# Redesigning a nanobody against a BolA/IbaG family protein

The target is a BolA/IbaG family iron-sulfur metabolism protein from Pseudomonadota.

Target sequence: MIADEMQERLRELQPSRLEIIDESEGHRGHGGWREGGETHFRIVIASPQFAGLGRVAQHRLVHRTLGDIVPRIHALALELAES

Starting nanobody (both chains are numbered sequentially): QVQLQESGGGLVEAGGSLRLSCLGSGLRLEYYDAGWFRQAPGKEREFVASISDSGVILNYADSVKGRFTISRDNAKNTVYLQMSSLKPEDTAVYYCAGRRRGLADVWGQGTQVTVSS

Predicted starting complex, target first:
Amino acid sequence: MIADEMQERLRELQPSRLEIIDESEGHRGHGGWREGGETHFRIVIASPQFAGLGRVAQHRLVHRTLGDIVPRIHALALELAES
Amino acid sequence: QVQLQESGGGLVEAGGSLRLSCLGSGLRLEYYDAGWFRQAPGKEREFVASISDSGVILNYADSVKGRFTISRDNAKNTVYLQMSSLKPEDTAVYYCAGRRRGLADVWGQGTQVTVSS
Repeated sequence: MIADEMQERLRELQPSRLEIIDESEGHRGHGGWREGGETHFRIVIASPQFAGLGRVAQHRLVHRTLGDIVPRIHALALELAES
Repeated sequence: QVQLQESGGGLVEAGGSLRLSCLGSGLRLEYYDAGWFRQAPGKEREFVASISDSGVILNYADSVKGRFTISRDNAKNTVYLQMSSLKPEDTAVYYCAGRRRGLADVWGQGTQVTVSS
């Protein structure tokens, strides 16, 4: 699952807040639970590692931390929150 | 025996808000992915929202995105569904469910939400 991989990678930033929302068109998964298409994600993240960084630098840090996950999806929206 | 108990349903005008609660009883919800489902009369039960056991991974049905928010408070052994901008089409019995790897899903008894126009 791409969302699980994102969660594992983003632990490196020691986030005080982390939410990963699959905003893809969904499809029915096992037991009627929804599974996303894993193409469109919104991430809400607050990290102490954002301290002293401007917004562009914060975005770059998150993208770098996700690394090769980013080209595997179609869209990523980041909401950078204060801790 | 009921291991999940929903509350917070009721009658509300269109455009209004409600918060549903799902209390674990005899079961520690912190080990479960949690979800909300709903069923209107004559329709199949449909998925509404889910939140992973960590609280990190969230999913929403297309019909409720931007209007509903799922959350959990493990200290209270409770999962919530905050519903806003309610529509008559949201009228249904809402069920809480828990899913844990290797176990059968656990279901609540449901709480009625009725949205009047």

All structures and binding effects described here are computed predictions, not measurements.

## Step 1: D33E/A97V/R99M

After D33E/A97V/R99M, the binder is predicted to hold the target far more loosely than its parent, the starting design. In the parent, A97 and R99 of CDR3 rest against target W33, and D33 of CDR1 grazes it. The variant has no reliable docked position. Its surface for the tryptophan is probably disturbed, but no single change can be blamed, and all are discarded.

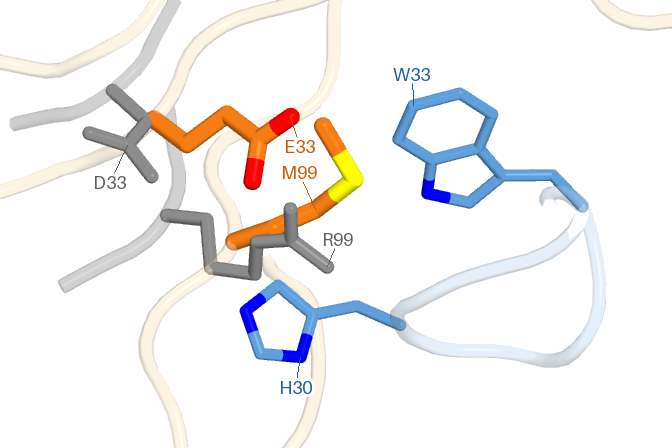
R99M and D33E near target H30 and W33, with old side chains in gray, new ones in orange and target residues in blue. These views use one predicted model apiece and draw its polar contacts as dashes; the description keeps to bonds found in a majority of the models.

## Step 2: A34G/I57T/A104P

A34G/I57T/A104P appears unfavorable to predicted binding. In CDR2, I57 lies against A3 and D4 of a target helix, whereas the smaller, more polar threonine only brushes A3 and I20. Binder position 34 still skims target W33, position 104 makes no lasting contact, and framework K65 loses its hydrogen bond to the backbone of target S24. Poorer helix packing is a plausible cause, and the parent stays.

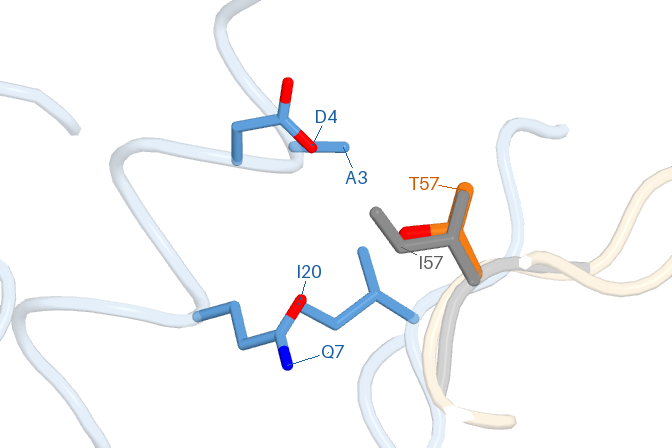
I57T beside target A3, D4, Q7 and I20.

## Step 3: S50H/N59G/A97Y

With S50H/N59G/A97Y, the modelled binder binds far more weakly than the parent and cannot be placed with confidence. S50 in CDR2 and A97 are small residues touching target W33, so rings here may crowd the indole. N59G also removes a side chain that lightly meets target D22, R34 and G36. None is kept.

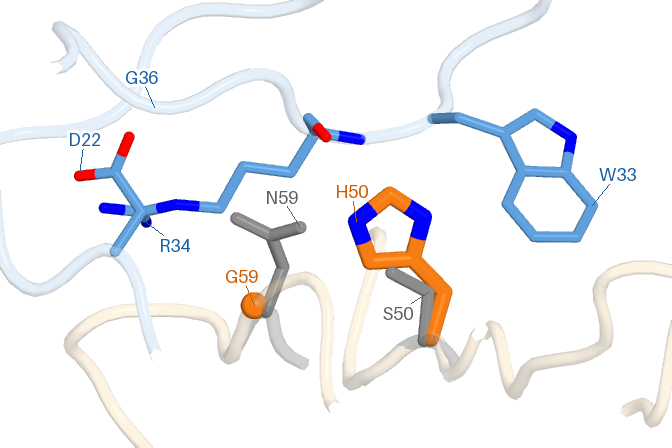
S50H and N59G laid onto the parent's pose, with target D22, W33, R34 and G36.

## Step 4: A34G

For predicted binding, A34G is beneficial, and this variant becomes the parent. Alanine and glycine both make only glancing contact with target W33, so the contacts do not explain the gain. The result does suggest that the loss in step 2 comes from I57T, A104P or their combination.

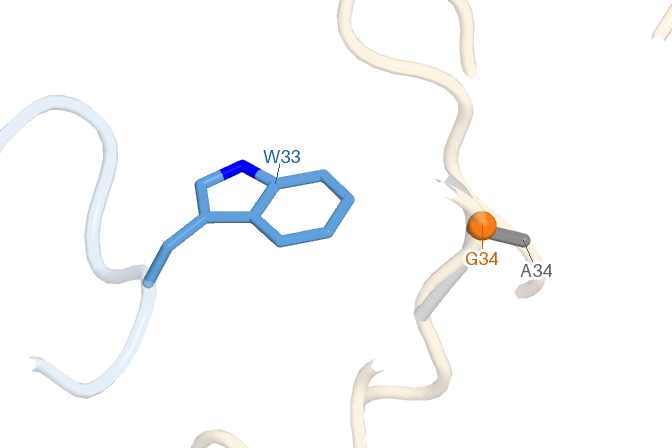
A34G next to target W33.

## Step 5: G98V

G98V produces essentially unaltered binding in the prediction. This CDR3 position grazes target W33 as either glycine or valine, so the branched side chain seems to fit without adding useful contact. The parent keeps G98.

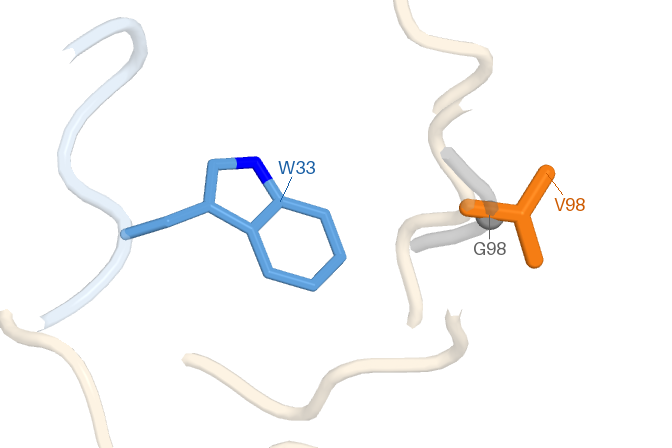
G98V next to target W33.

## Step 6: L58G/G98W/R99Q

After L58G/G98W/R99Q, the computed hold on the target is much looser than the parent's, with no dependable binding geometry. Binder L58 covers E19 and I21 on a target strand and hydrogen-bonds to I20, backbone to backbone. Glycine removes that cover and makes the chain more flexible. The other changes add bulk and remove a positive charge near target W33. Any of these could contribute, and all are dropped.

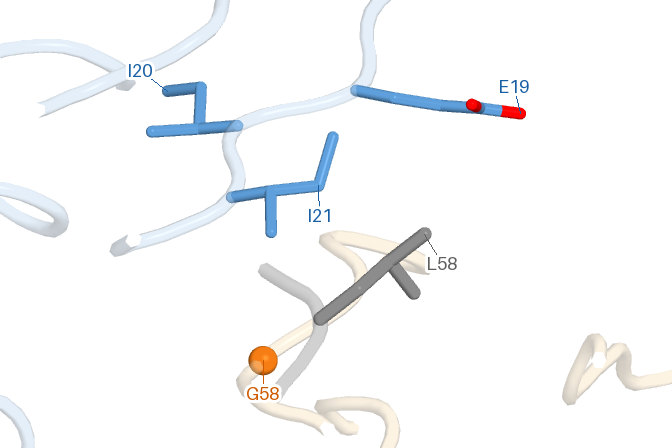
L58G laid onto the parent's pose, with target E19, I20 and I21.

## Step 7: V56P/G98L/R99I

V56P/G98L/R99I seems strongly unfavorable in the model, which finds no convincing complex. V56 in CDR2 nestles against target Q7, L18 and I20 and shares a backbone hydrogen bond with I20. Proline lacks an amide hydrogen and suits strand pairing poorly. However, CDR3 also changes beside target W33, so the cause remains open. The parent stands.

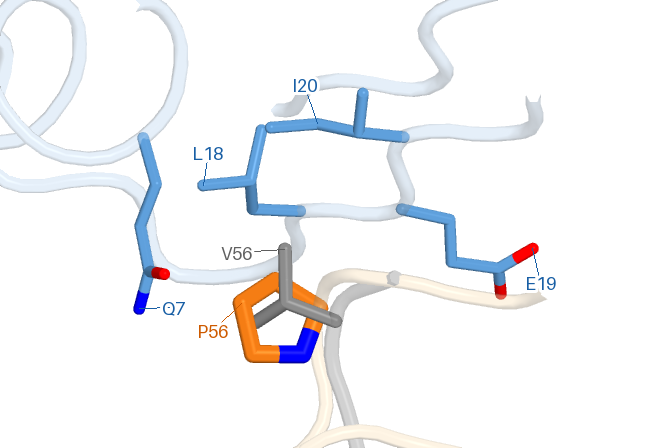
V56P with target Q7, L18, E19 and I20.

## Step 8: S54T/L58F/N59K

The S54T/L58F/N59K binder is predicted to bind more strongly than the parent, and replaces it. T54 keeps serine's hydrogen bond to target Q7 and adds packing against it. F58 still covers target E19 and I21, and its backbone now pairs with D22 as well as I20. K59 turns asparagine's faint contact into packing with target R34 and a hydrogen bond to its backbone. CDR2 thus appears better seated, although the credit cannot be divided.

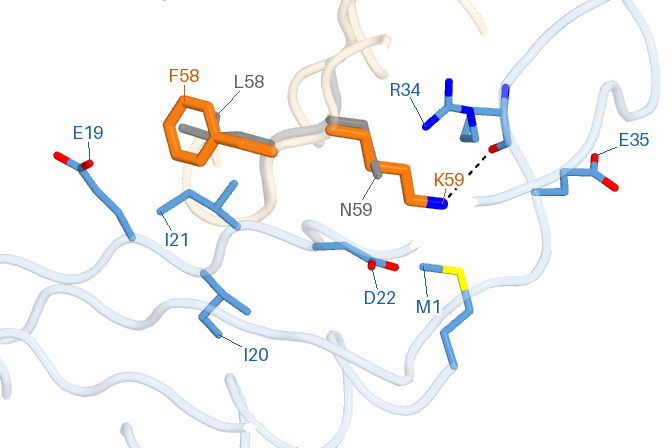
L58F and N59K with target M1, E19 to D22, R34 and E35.

## Step 9: S50L/I57L/R99T

For modelled binding, S50L/I57L/R99T is highly detrimental. L50 and T99 still touch target W33, while L57 trades D4 for I20 and R34, but the whole binder shifts. Framework F37 leaves target G32, F47 leaves W33, and E44 loses its salt bridge to R28. New salt bridges, from binder D33 to target R34 and binder K59 to target D22, apparently do not compensate. The changes are discarded.

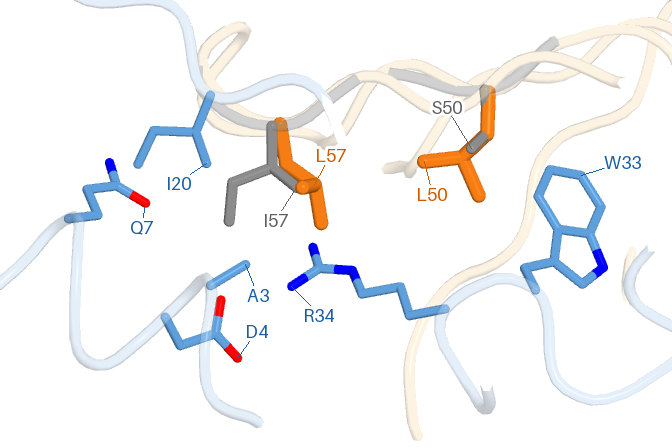
I57L and S50L with target A3, D4, Q7, I20, W33 and R34.

## Step 10: G34I

G34I leaves expected binding about where it was. Isoleucine, like glycine, only skims target W33, and binder A97 loses its contact with that residue. Since a large side chain does about as well as none, simple relief of crowding is an unlikely explanation for step 4. G34 stays.

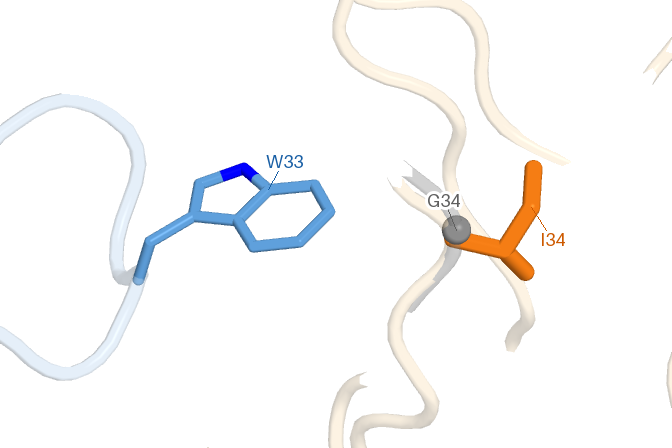
G34I next to target W33.

## Step 11: G35D/I57Q/A97L

After G35D/I57Q/A97L, the binder is predicted to grip far more loosely than the parent, and its placement is uncertain. Binder G35 in CDR1 and A97 both border target W33, so the changes bring charge and bulk toward a largely nonpolar ring. Glutamine also replaces the hydrophobic I57 against the target helix. Each is a plausible liability, and none is carried forward.

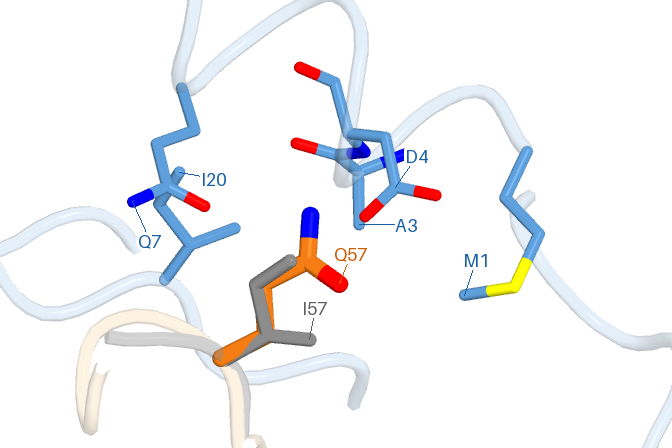
I57Q laid onto the parent's pose, with target M1, A3, D4, Q7 and I20.

## Step 12: K59E

K59E appears very unfavorable to computed binding. Lysine lies along target R34 and hydrogen-bonds to its backbone, whereas glutamate engages target H27 instead. Binder F47 also loses R34, and the salt bridge from binder E44 to target R28 breaks. A carboxylate cannot donate lysine's hydrogen bond and may be repelled by nearby target D22. K59 is retained.

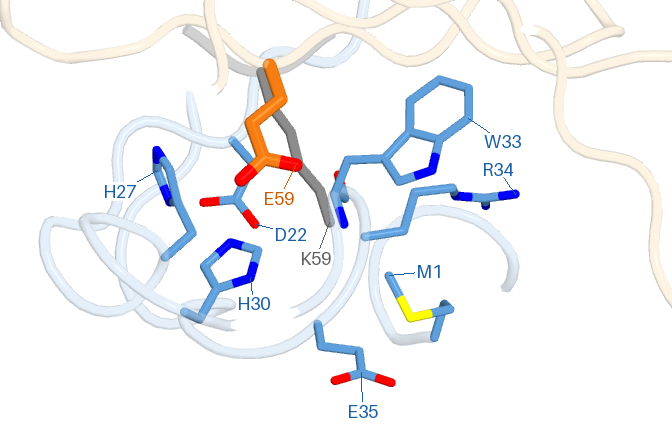
K59E with target M1, D22, H27, H30, W33, R34 and E35.

## Step 13: R99L

With R99L alone, the binder is predicted to bind far more weakly than the parent. Leucine still meets target W33, but the binder moves, separating F37, E44 and F47 from target G32, R28 and R34, respectively. It gains contacts through I57 and K59, apparently too little to compensate. Arginine's length and flat, charged tip may hold the indole in a way leucine cannot. This fits every earlier replacement of R99, and the arginine stays.

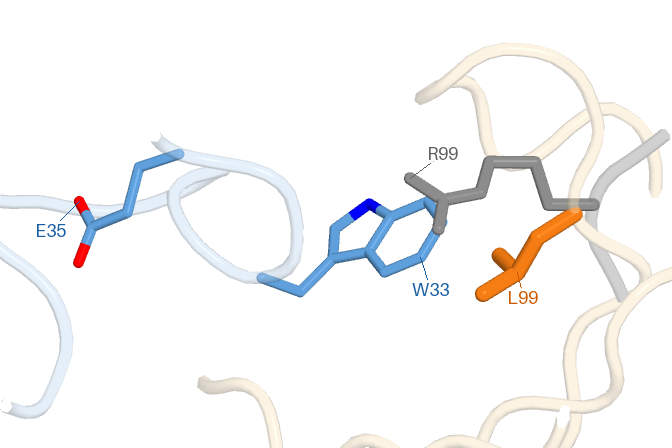
R99L beside target W33 and E35.

## Step 14: G35L/G98V/R99G

For predicted binding, G35L/G98V/R99G is severely detrimental. L35 presses against target W33, but positions 98 and 99 lose steady contact, and the binder slides. Its S50 leaves target W33, F47 leaves R34 and E44 leaves R28, while K59 finds D22 and S24. Losing R99 may be sufficient, so this step says little about G35L itself. The parent is unchanged.

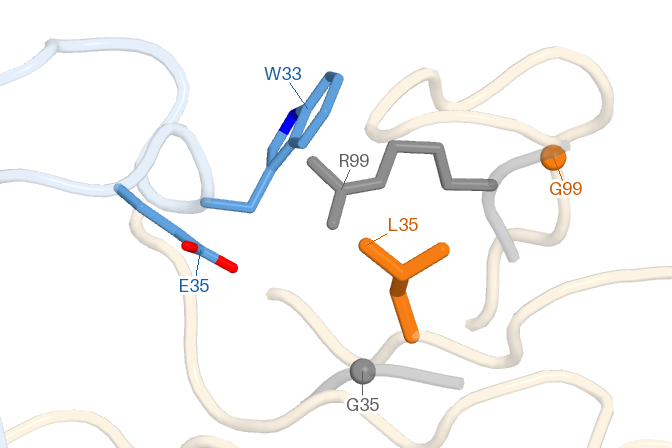
R99G and G35L beside target W33 and E35.

## Step 15: G34A/G35R/I57V

G34A/G35R/I57V produces much weaker modelled binding and is set aside. Neither CDR1 position now contacts the target steadily, and the shorter V57 reaches target A3 but not D4. The binder is displaced, with F37 losing target G32 and W33 and E44 losing R28. A long arginine may not fit at position 35, although the variant also reverses the gain of step 4.

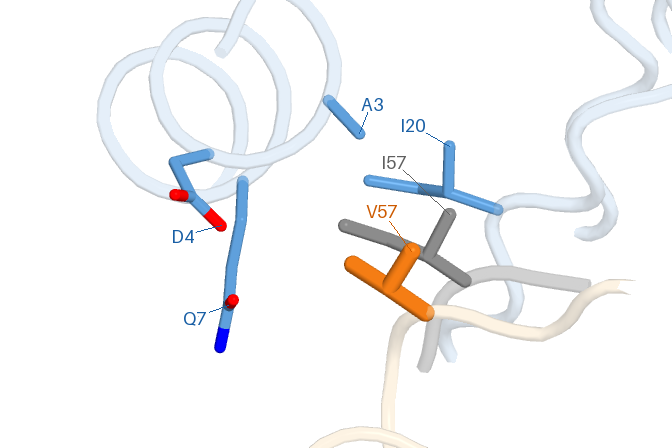
I57V beside target A3, D4, Q7 and I20.

## Step 16: V56F/G98V/A104P

After V56F/G98V/A104P, the binder is expected to hold the target more tightly, and it becomes the parent. F56 lies against target Q7 and L18 and keeps the backbone bond to I20, though it no longer packs against that residue. V98 only grazes target W33, P104 has no persistent contact, and A97 loses W33. Because G98V was neutral earlier, the broad aromatic ring is an appealing explanation, but proline could also help by stiffening CDR3.

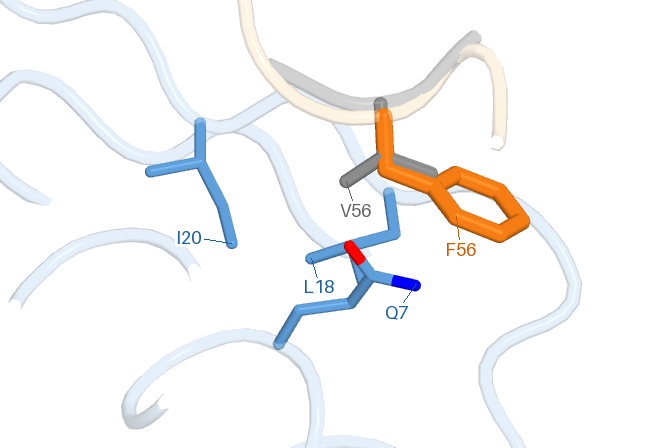
V56F with target Q7, L18 and I20.

## Step 17: G35L

G35L, placed alone in the parent, seems highly unfavorable to predicted binding. Leucine brushes target G31 and G32 instead of W33, and the binder shifts. F37 loses target G32 and W33 and E44 loses R28, despite new contacts from binder D33, F47 and S50. Together with the aspartate and arginine variants, this suggests that position 35 must leave room for the tryptophan. G35 remains.

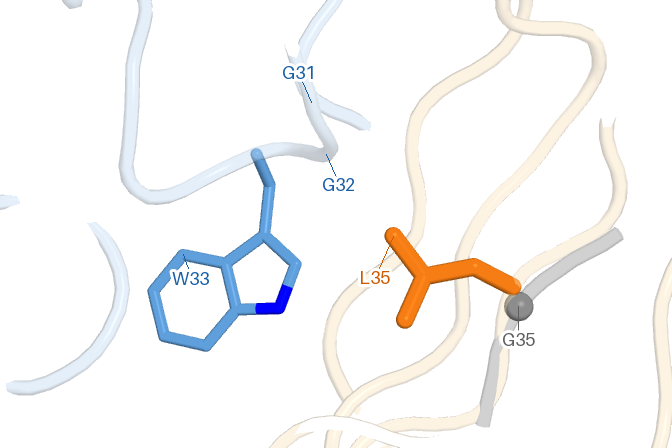
G35L with target G31, G32 and W33.

## Step 18: S50E/F56Y/I57V

The S50E/F56Y/I57V binder binds more weakly than the parent in the prediction and is not kept. Y56 reproduces phenylalanine's contacts, and E50 still touches target W33, though it brings a charge to the ring. V57 keeps only target A3, where isoleucine also reaches D4 and I20. Binder A97 regains W33, but Y60 loses its backbone hydrogen bond to target R34. The reduced packing or the new charge could account for the loss.

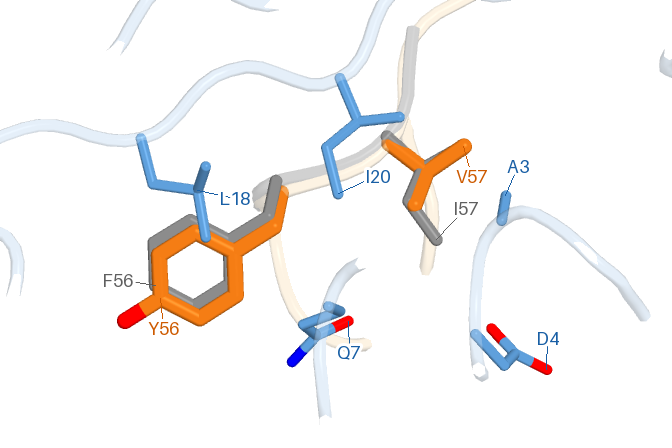
F56Y and I57V with target A3, D4, Q7, L18 and I20.

## The final design

The best design comes from step 16 and carries A34G/S54T/V56F/L58F/N59K/G98V/A104P. Its interface is modelled with confidence, and its predicted binding is far better than that of the starting nanobody.

Final sequence: QVQLQESGGGLVEAGGSLRLSCLGSGLRLEYYDGGWFRQAPGKEREFVASISDTGFIFKYADSVKGRFTISRDNAKNTVYLQMSSLKPEDTAVYYCAVRRRGLPDVWGQGTQVTVSS

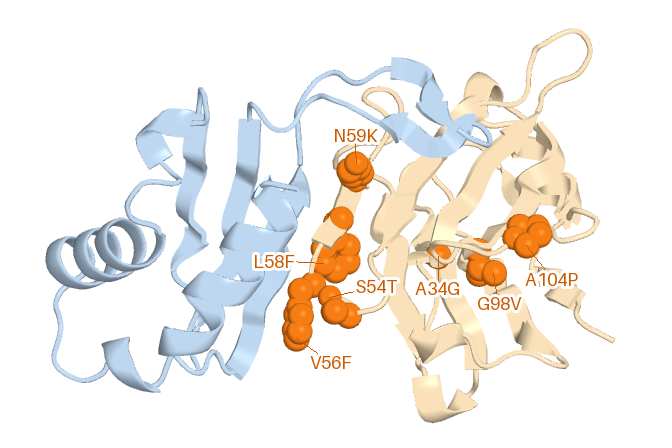
The final complex, with the target in pale blue, the binder in pale orange and side chains that differ from the start as orange spheres.

## What this target wants from a binder

The predictions favor a binder that surrounds target W33, using aromatic F37 and F47, small S50, the long side chain of R99 and a hydrogen bond from D105. Replacing R99 or filling the space at G35 is strongly disfavored, even as a single change. Larger residues at 50 and 97 also fare poorly, though only in combinations. Binder positions 34 and 98 are more tolerant.

They also favor a CDR2 that pairs its backbone with target I20 and D22. Aromatic F56 and F58 cover the target's L18, E19 and I21, T54 hydrogen-bonds to Q7, and branched, hydrophobic I57 spans A3, D4 and I20. Proline or glycine in this stretch, and shorter or polar residues at 57, appear only in variants predicted to bind more weakly.

At the edges, the models favor lysine rather than an acid at binder position 59, with K59 and Y60 hydrogen-bonding to target R34. Salt bridges join binder E44 to target R28 and binder K65 to target E23. New contacts gained by shifting the binder are best avoided: every such shift here breaks the E44 bridge and weakens predicted binding.